Q: A leucine next to a glycine, on a helix amid acidic side chains, marks this site. What protein is it part of, and what is meant to bind it?

A: The target is a DUF732 domain-containing protein from Acidimicrobiales, possibly just one domain of it, and the binder is a nanobody. All structures and changes in binding here are computed, and no measurement confirms them.

Q: Here is the target: MTFRSLVLATVLVGGVLAGCGGDDRPSDAAWSVIWDGERGLVPTEAELTAGGRDLCDELVGLYRERFDDLMPTPSEGLDDAVDAWTEQAEQIAFECPTDPEILAAEYEALRRLEAEIDAGLAAG

And here is the starting nanobody: DVQLQESGGGLVQAGGSLRLSCAASGSLSSFAVTGWWRQAPGKEREFVARIDKGGKTALADSVKGRFTISIDSAENTLALQMNRLKPEDTAVYYCFARRSDDYWGQGTQVTVSS

Backbone model:
């Protein structure tokens, strides 16, 4: 069981901002830990191919359970990229493509979004 | 740096069982996913099984129904129970752990004789 995915993050996602003069966005460092943990849930192409439909079905549920932890991001500039990355990962699991060229193209799109997110963190 | 060490490999007759273990120098619970890959001589490394930090598991189609993956949190070890072994399961088995990058063990040989 990981402490970062525990109840605290889930409880805060649905909450209202409470702070006078506070910002509800996490720091780059705090968010980076969350990002590393949640992005690591996504299998490689080889893992997805070998695990097949059963793995895809598990991922749909897993992503729905876990990816809410990625919001809010450290900055508005990262929100769109993280939303797009999340949607791409979920689309791959839902479609569960078996054609290797289609799968490779879908993963290339996913990795490009990861690079965009990583670049946005470095610039911060 | 995380260090992973596999154990439990060896020679077994077809139909037999083996249990592989992977010990980690850091907490396995800190990783998004841990699991096993294998590489037979002359072949590319292939996925065998994974377990995520929520405890959900997935196995390659070729081993479903025969292999089981688990974590012992008290011992901080990852295990692969391999039943009804076939000669095709002969390979070096590698433990892996994943955050943003993969960490790999050095491998343990499993040989299944007919």
């Amino acid at each position: 069981m990981t402490f970062r995915s525990l109840v605290l993050a889930t409880v805060l996602v649905g909450g209202v901002l409470a702070g006078c003069g506070g910002d509800d966005r996490p720091s780059d460092a705090a968010w980076s830990v969350i990002w590393d943990g949640e992005r690591g849930l996504v299998p490689t192409e080889a893992e997805l191919t070998a695990g097949g439909r059963d793995l895809c079905d598990e991922l749909v549920g897993l992503y729905r359970e876990r990816f809410d932890d990625l919001m809010p991001t450290p900055s508005e500039g990262l929100d769109d990229a993280v939303d797009a990355w999340t949607e791409q990962a979920e689309q791959i699991a839902f479609e569960c493509p078996t054609d290797p060229e289609i799968l490779a193209a879908e993963y290339e799109a996913l990795r490009r979004l990861e690079a965009e997110i990583d670049a946005g963190l470095a610039a911060g | 740096d995380v260090q992973l060490q596999e154990s439990g490999g060896g020679l077994v007759q077809a139909g037999g069982s083996l249990r592989l273990s992977c010990a980690a120098s850091g907490s396995l619970s800190s990783f998004a996913v841990t699991g096993w890959w294998r590489q037979a001589p002359g072949k590319e490394r292939e996925f065998v099984a994974r377990i995520d930090k929520g405890g959900k598991t997935a196995l390659a189609d070729s081993v479903k129904g025969r292999f089981t993956i688990s974590i012992d949190s008290a011992e901080n070890t990852l295990a692969l129970q391999m039943n009804r072994l076939k000669p095709e399961d002969t390979a070096v088995y590698y433990c892996f752990a994943r955050r943003s990058d993969d960490y790999w063990g050095q491998g343990t040989q499993v040989t299944v004789s007919s």

Numbering runs sequentially along each chain, with no antibody scheme. How do the two meet?

A: The nanobody's CDR1 loop lies against target Gly40 and Leu41, the leucine in question. Binder Arg50 in CDR2 and Arg98 in CDR3 form salt bridges with target Glu47, and framework residues contribute too.

Q: The first step changes binder leucine 59 to tyrosine and phenylalanine 96 to tyrosine. Leu59 grazes target Ala50 and Gly51, and Phe96 grazes Glu47. What happens?

A: Predicted affinity falls. Tyr59 only brushes Gly51, while Tyr96 gains a hydrogen bond to Glu47. These contacts do not explain the loss, and neither mutation can be singled out. The starting design stays.

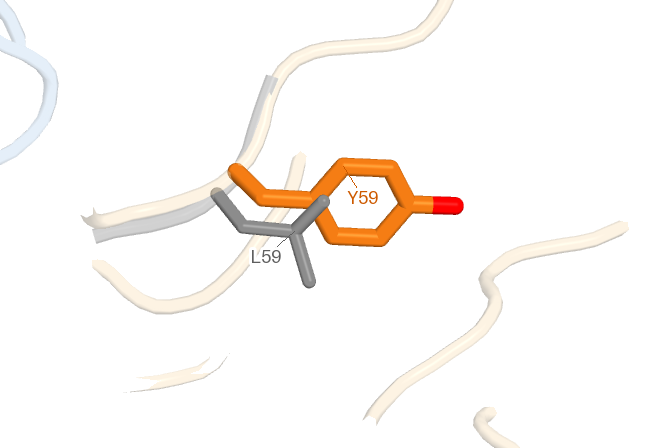
Leucine 59 to tyrosine, with no target residue close enough to draw; close-ups show old side chains in gray, new ones in orange and target residues in blue. Throughout, dashed lines are the polar contacts of just the one model drawn; some don't hold up in repeat predictions, and the text doesn't count them.

Q: What about binder alanine 32 to leucine with arginine 98 to lysine? Ala32 rests on target Gly40 and Leu41, and Arg98 lies against Gly40 while pairing with Glu47.

A: The pair is predicted to weaken binding greatly, and no reliable bound arrangement emerges. Leucine may crowd the helix and lysine may pair less well with Glu47, but this step cannot separate the two.

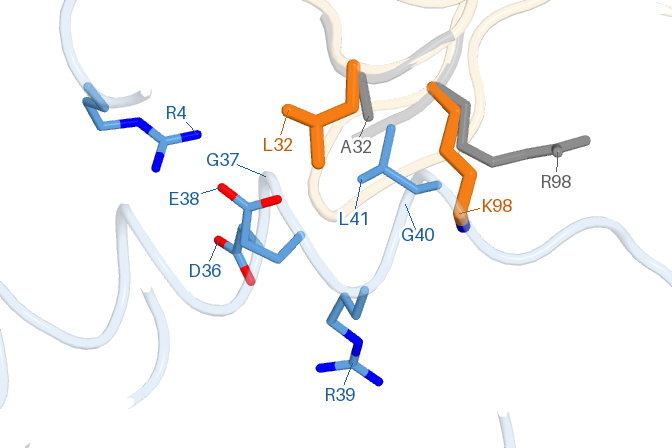
Arginine 98 to lysine and alanine 32 to leucine, laid onto the earlier pose near target Gly37, Gly40 and Leu41.

Q: And binder arginine 98 to glutamine alone, at that same contact with target Gly40 and Glu47?

A: Predicted affinity is far lower, with no trustworthy model of the complex. Glutamine is shorter and neutral, so losing the salt bridge is a likely cause.

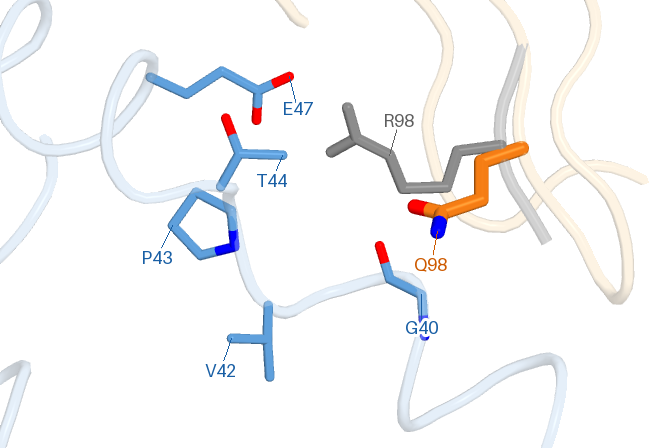
Arginine 98 to glutamine, laid onto the earlier pose near target Gly40, Val42 and Glu47.

Q: Binder Val33, in CDR1, packs against target Leu41. How does valine 33 to asparagine fare?

A: It is predicted to be very harmful, and the nanobody's placement becomes uncertain. A polar amide is probably a poor partner for leucine, though the valine may also support the loop's shape.

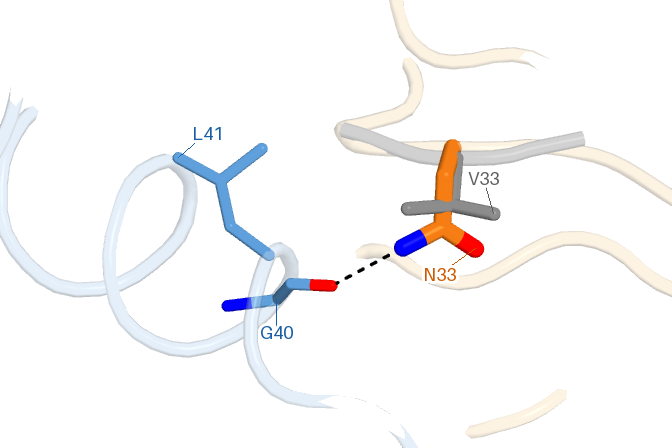
Valine 33 to asparagine, with target Gly40 and Leu41.

Q: Next come binder alanine 32 to serine and alanine 58 to phenylalanine. Ala32 touches target Gly40 and Leu41, and Ala58, in CDR2, touches Leu55.

A: Predicted affinity rises, and this becomes the best design so far. Ser32 lies against Gly37 and Gly40 and hydrogen-bonds to the Gly37 backbone, while Phe58 covers Asp54 and Leu55. Elsewhere, binder Asp52 loses its packing on target Leu62, binder Lys64 its packing on Asp54, and binder Asp61 its backbone hydrogen bond with Ala50. Glycines leave a helix backbone accessible to a small hydroxyl, and a ring offers leucine more surface, so either mutation could contribute. Both are carried forward.

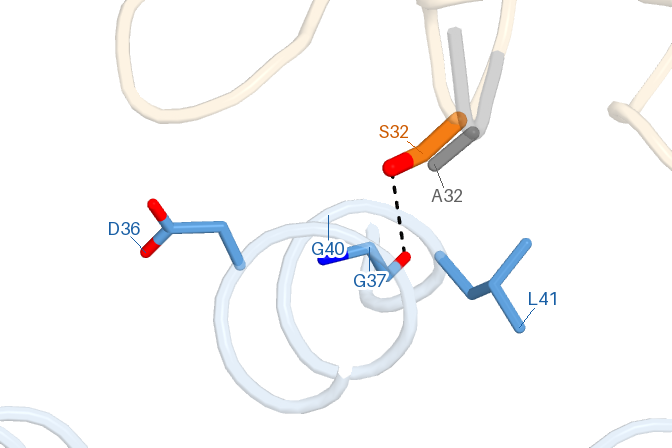
Alanine 32 to serine, with target Asp36, Gly37, Gly40 and Leu41.

Q: Binder Ser32 now sits on target Gly37 and Gly40, bonded to the Gly37 backbone. What does serine 32 to threonine do?

A: It is predicted to impair binding. Threonine keeps the hydrogen bond, but packs on Gly40 and Leu41 and no longer on Gly37. Its extra methyl may spoil the close fit, so serine stays.

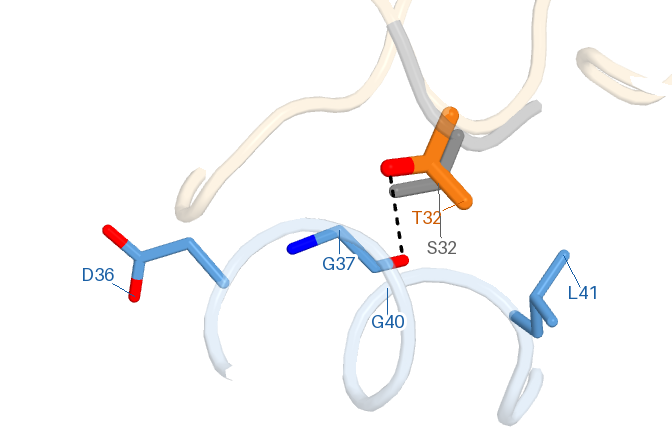
Serine 32 to threonine, with target Gly37, Gly40 and Leu41.

Q: Binder Asp101, in CDR3, has no steady contact with the target. What of aspartate 101 to threonine?

A: Predicted affinity is about unchanged. Threonine makes no lasting contact either, which may be why, and the mutation is not taken up here.

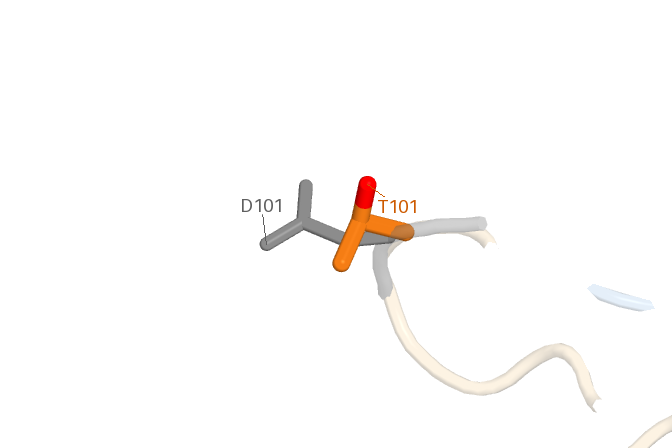
Aspartate 101 to threonine, with no target residue close enough to draw.

Q: How about binder arginine 98 to lysine by itself? The arginine still touches target Gly40 and pairs with Glu47.

A: Predicted affinity is lower. Lysine hydrogen-bonds to the backbone of Gly40 and Val42 but loses the salt bridge. Charge alone seems insufficient: arginine's longer reach and broad tip probably let it meet both the backbone region and Glu47.

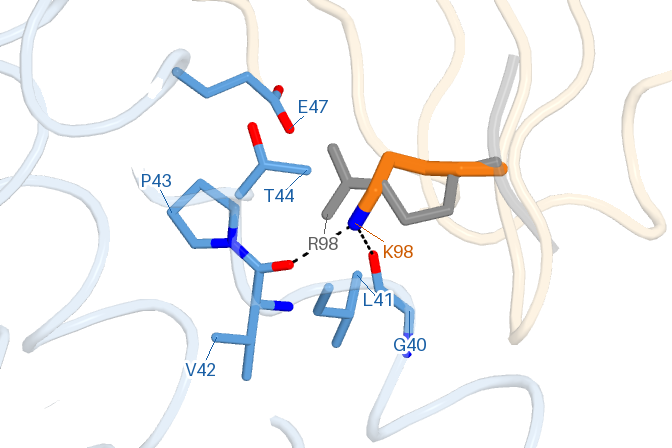
Arginine 98 to lysine, with target Gly40, Val42 and Glu47.

Q: Suppose binder serine 32 goes to aspartate, where the hydroxyl-bearing residue meets target Gly37 and Gly40?

A: That is predicted to weaken binding sharply, leaving no convincing complex. Aspartate cannot donate a side-chain hydrogen bond, and it would bring negative charge near target Asp36 and Glu38. Both are plausible penalties.

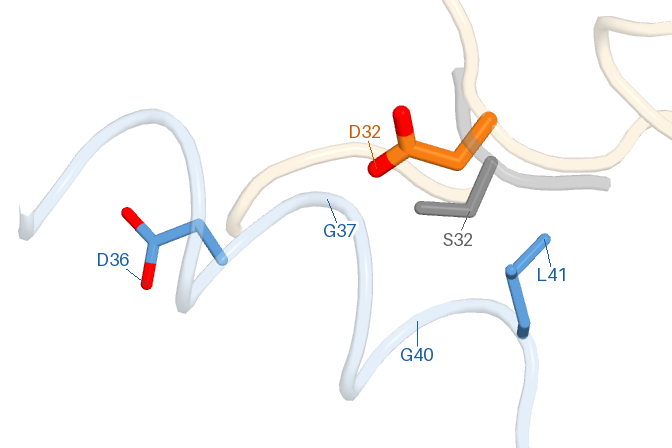
Serine 32 to aspartate, with target Asp36, Gly37 and Gly40.

Q: Binder Phe58 covers target Asp54 and Leu55. What follows from phenylalanine 58 to isoleucine?

A: Predicted affinity falls. Isoleucine keeps Leu55 and touches Glu58 in place of Asp54. A branched chain probably covers this stretch of helix less well than a flat ring.

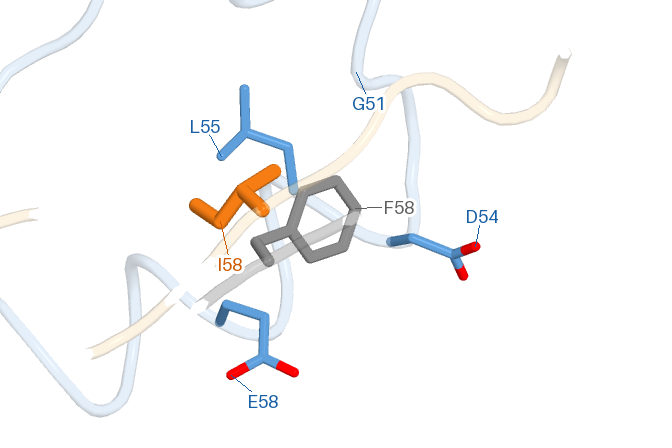
Phenylalanine 58 to isoleucine, with target Asp54, Leu55 and Glu58.

Q: Take binder phenylalanine 58 to histidine with arginine 98 to phenylalanine. The old residues meet target Asp54 and Leu55, and Gly40 and Glu47, respectively.

A: Together they are predicted to be very harmful, and the binding mode is unresolved. Losing Arg98's charge could suffice, judging by glutamine there, so little can be concluded about histidine.

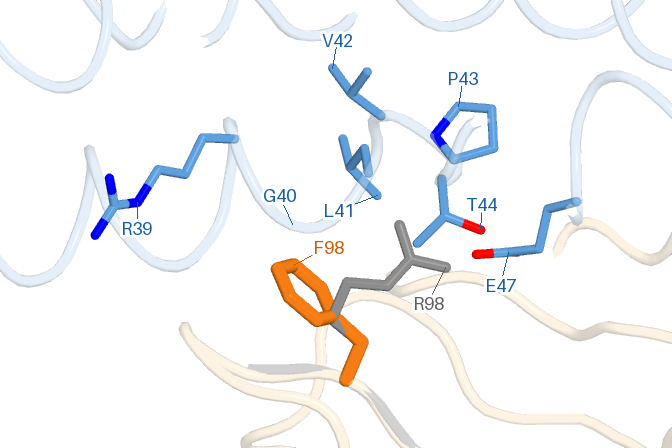
Arginine 98 to phenylalanine, laid onto the earlier pose near target Gly40, Val42 and Glu47.

Q: Binder Asp52, in CDR2, only skims target Leu41 and Leu62. What about aspartate 52 to glutamate?

A: Predicted affinity drops steeply. Glutamate packs on Leu41, binder Phe58 loses its contact with target Asp54, and binder Lys53 moves away from the like charge of target Arg66. Those shifts hardly explain so large a loss; the longer side chain may disturb the loop.

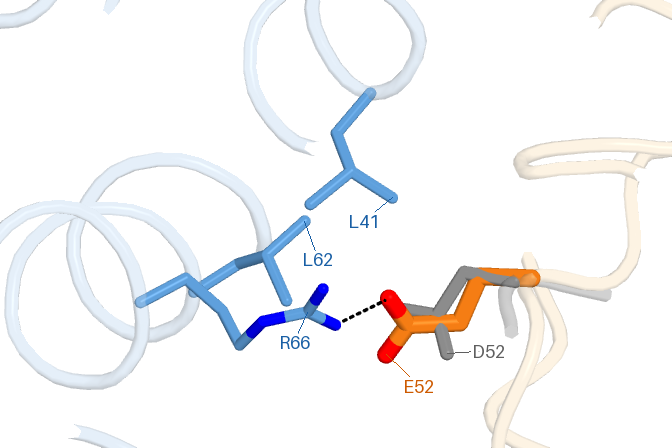
Aspartate 52 to glutamate, with target Leu41, Leu62 and Arg66.

Q: And binder serine 32 to proline, at the position bonded to target Gly37 and resting on Gly40?

A: The mutation is predicted to impair binding. Proline packs on Gly37, Gly40 and Leu41, and binder Arg99 gains contact with target Asp36, but the hydrogen bond disappears. The added packing apparently does not compensate.

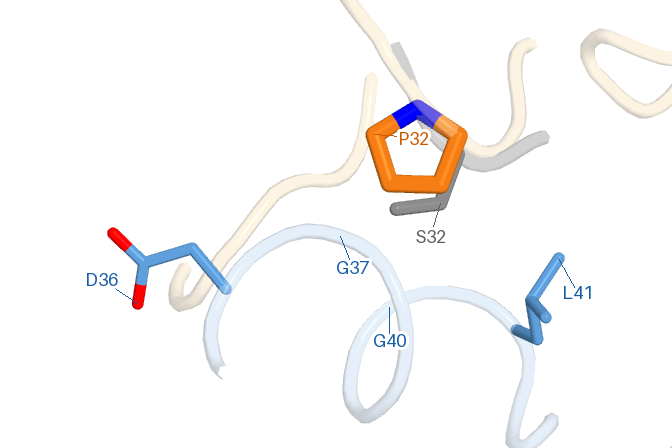
Serine 32 to proline, with target Gly37, Gly40 and Leu41.

Q: Binder Gly54, in CDR2, makes no steady target contact. What does glycine 54 to tyrosine bring?

A: It is predicted to strengthen binding, and joins Ser32 and Phe58 in the best design so far. Tyrosine hydrogen-bonds to target Glu38 and packs on Leu41 and Arg66, while binder Lys53 no longer sits close to Arg66. The ring likely fills unused space and eases that repulsion, with its hydroxyl suited to the neighboring acid.

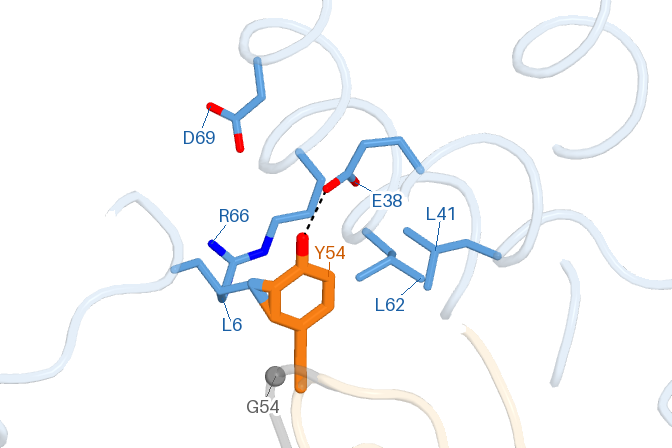
Glycine 54 to tyrosine, with target Glu38, Leu41 and Arg66.

Q: Now binder aspartate 52 to histidine with phenylalanine 58 to tyrosine? In this design Asp52 packs on target Leu41, and Phe58 on Gly51, Asp54 and Leu55.

A: Predicted affinity is much lower, and no dependable docked structure appears. Histidine may be too bulky, as glutamate seems to be, but the added hydroxyl at 58 could also matter.

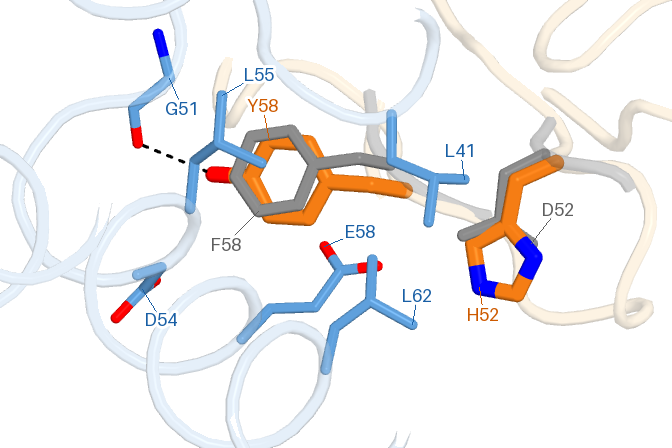
Phenylalanine 58 to tyrosine and aspartate 52 to histidine, with target Leu41, Gly51, Asp54 and Leu55.

Q: What of binder tyrosine 54 to leucine with phenylalanine 58 to leucine? Tyr54 meets target Glu38, Leu41 and Arg66, and Phe58 meets Gly51, Asp54 and Leu55.

A: The pair is predicted to impair binding severely, with the nanobody's position left in doubt. Both flat rings go, along with the hydroxyl that reaches Glu38. That probably matters, though each mutation's share is unknown.

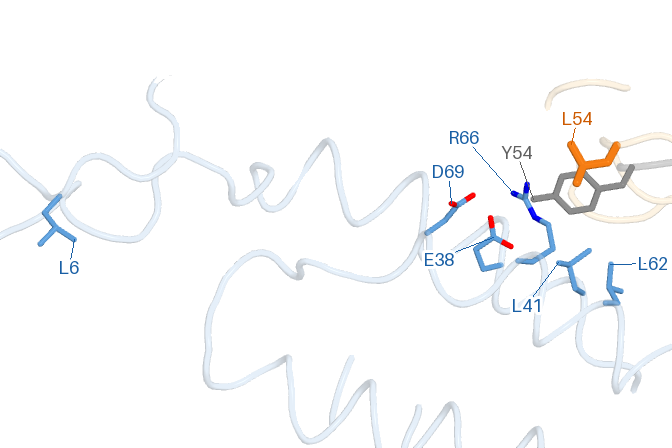
Tyrosine 54 to leucine, with target Glu38, Leu41 and Arg66.

Q: Binder Asp101 still has no steady target contact. How does aspartate 101 to threonine fare with Tyr54 present?

A: This time it is predicted to be helpful, and it is carried forward. Threonine still makes no stable contact, so the interface offers no direct explanation. Removing a negative charge may suit an acidic target, but the earlier neutral outcome makes that tentative.

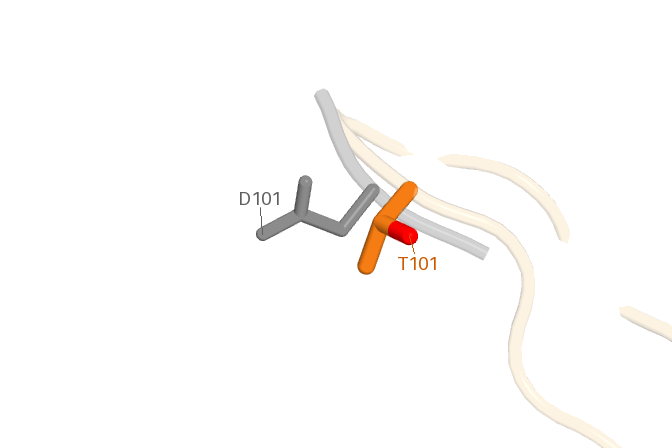
Aspartate 101 to threonine in the Tyr54 design, with no target residue close enough to draw.

Q: And binder aspartate 52 to asparagine, where the aspartate packs on target Leu41?

A: Predicted affinity falls, so aspartate stays. Asparagine keeps the Leu41 contact, but binder Arg98 loses a hydrogen bond to the target's Gly40 backbone. Since glutamate is also unfavorable, both aspartate's length and its charge may help organize the binding loops.

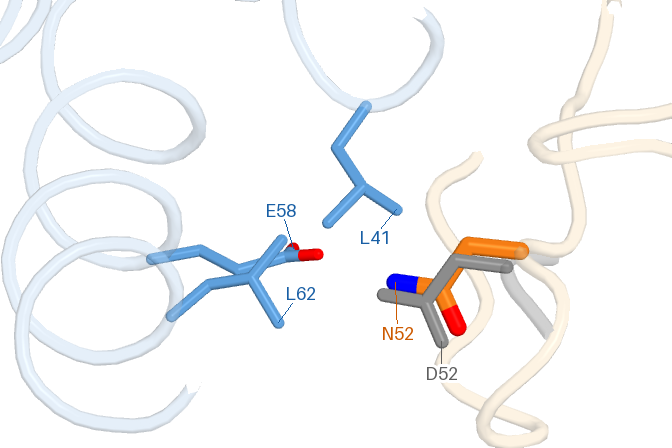
Aspartate 52 to asparagine, with target Leu41, Glu58 and Leu62.

Q: Which design is best overall?

A: The one carrying Ser32, Tyr54, Phe58 and Thr101. Its predicted affinity is far higher than the starting design's, and its interface is modelled with confidence.

Its sequence is: DVQLQESGGGLVQAGGSLRLSCAASGSLSSFSVTGWWRQAPGKEREFVARIDKYGKTFLADSVKGRFTISIDSAENTLALQMNRLKPEDTAVYYCFARRSTDYWGQGTQVTVSS

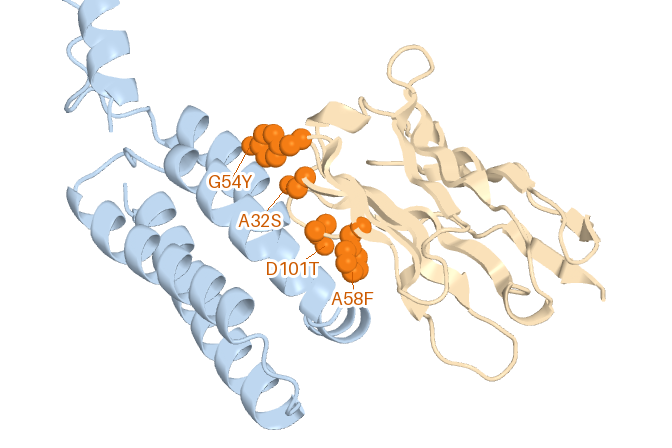
The final complex, with the target pale blue, the binder pale orange and side chains that differ from the start as orange spheres.

Q: What does this target want from a binder?

A: The predictions favor positive charges facing its acids: binder Arg50 and Arg98 at target Glu47, Lys53 at Glu38, and Lys64 at Asp54. Of these only Arg98 is varied, and even lysine falls short there.

They also favor a small hydrogen-bond donor, binder Ser32, against the target backbone around Gly37, and aromatic rings on broader surfaces: Tyr54 among target Glu38, Leu41 and Arg66, and Phe58 over Gly51, Asp54 and Leu55. Binder framework Trp37 and Phe47 add packing on target Ala46, Glu47 and Ala50. Valine at binder 33 and aspartate at 52 are worth keeping, while the predicted benefit of Thr101 depends on context.

The predictions argue against bulk or negative charge at binder 32, a polar amide at 33, a longer or neutral residue at 52, aliphatic replacements for the rings at 54 and 58, and above all an uncharged residue at 98.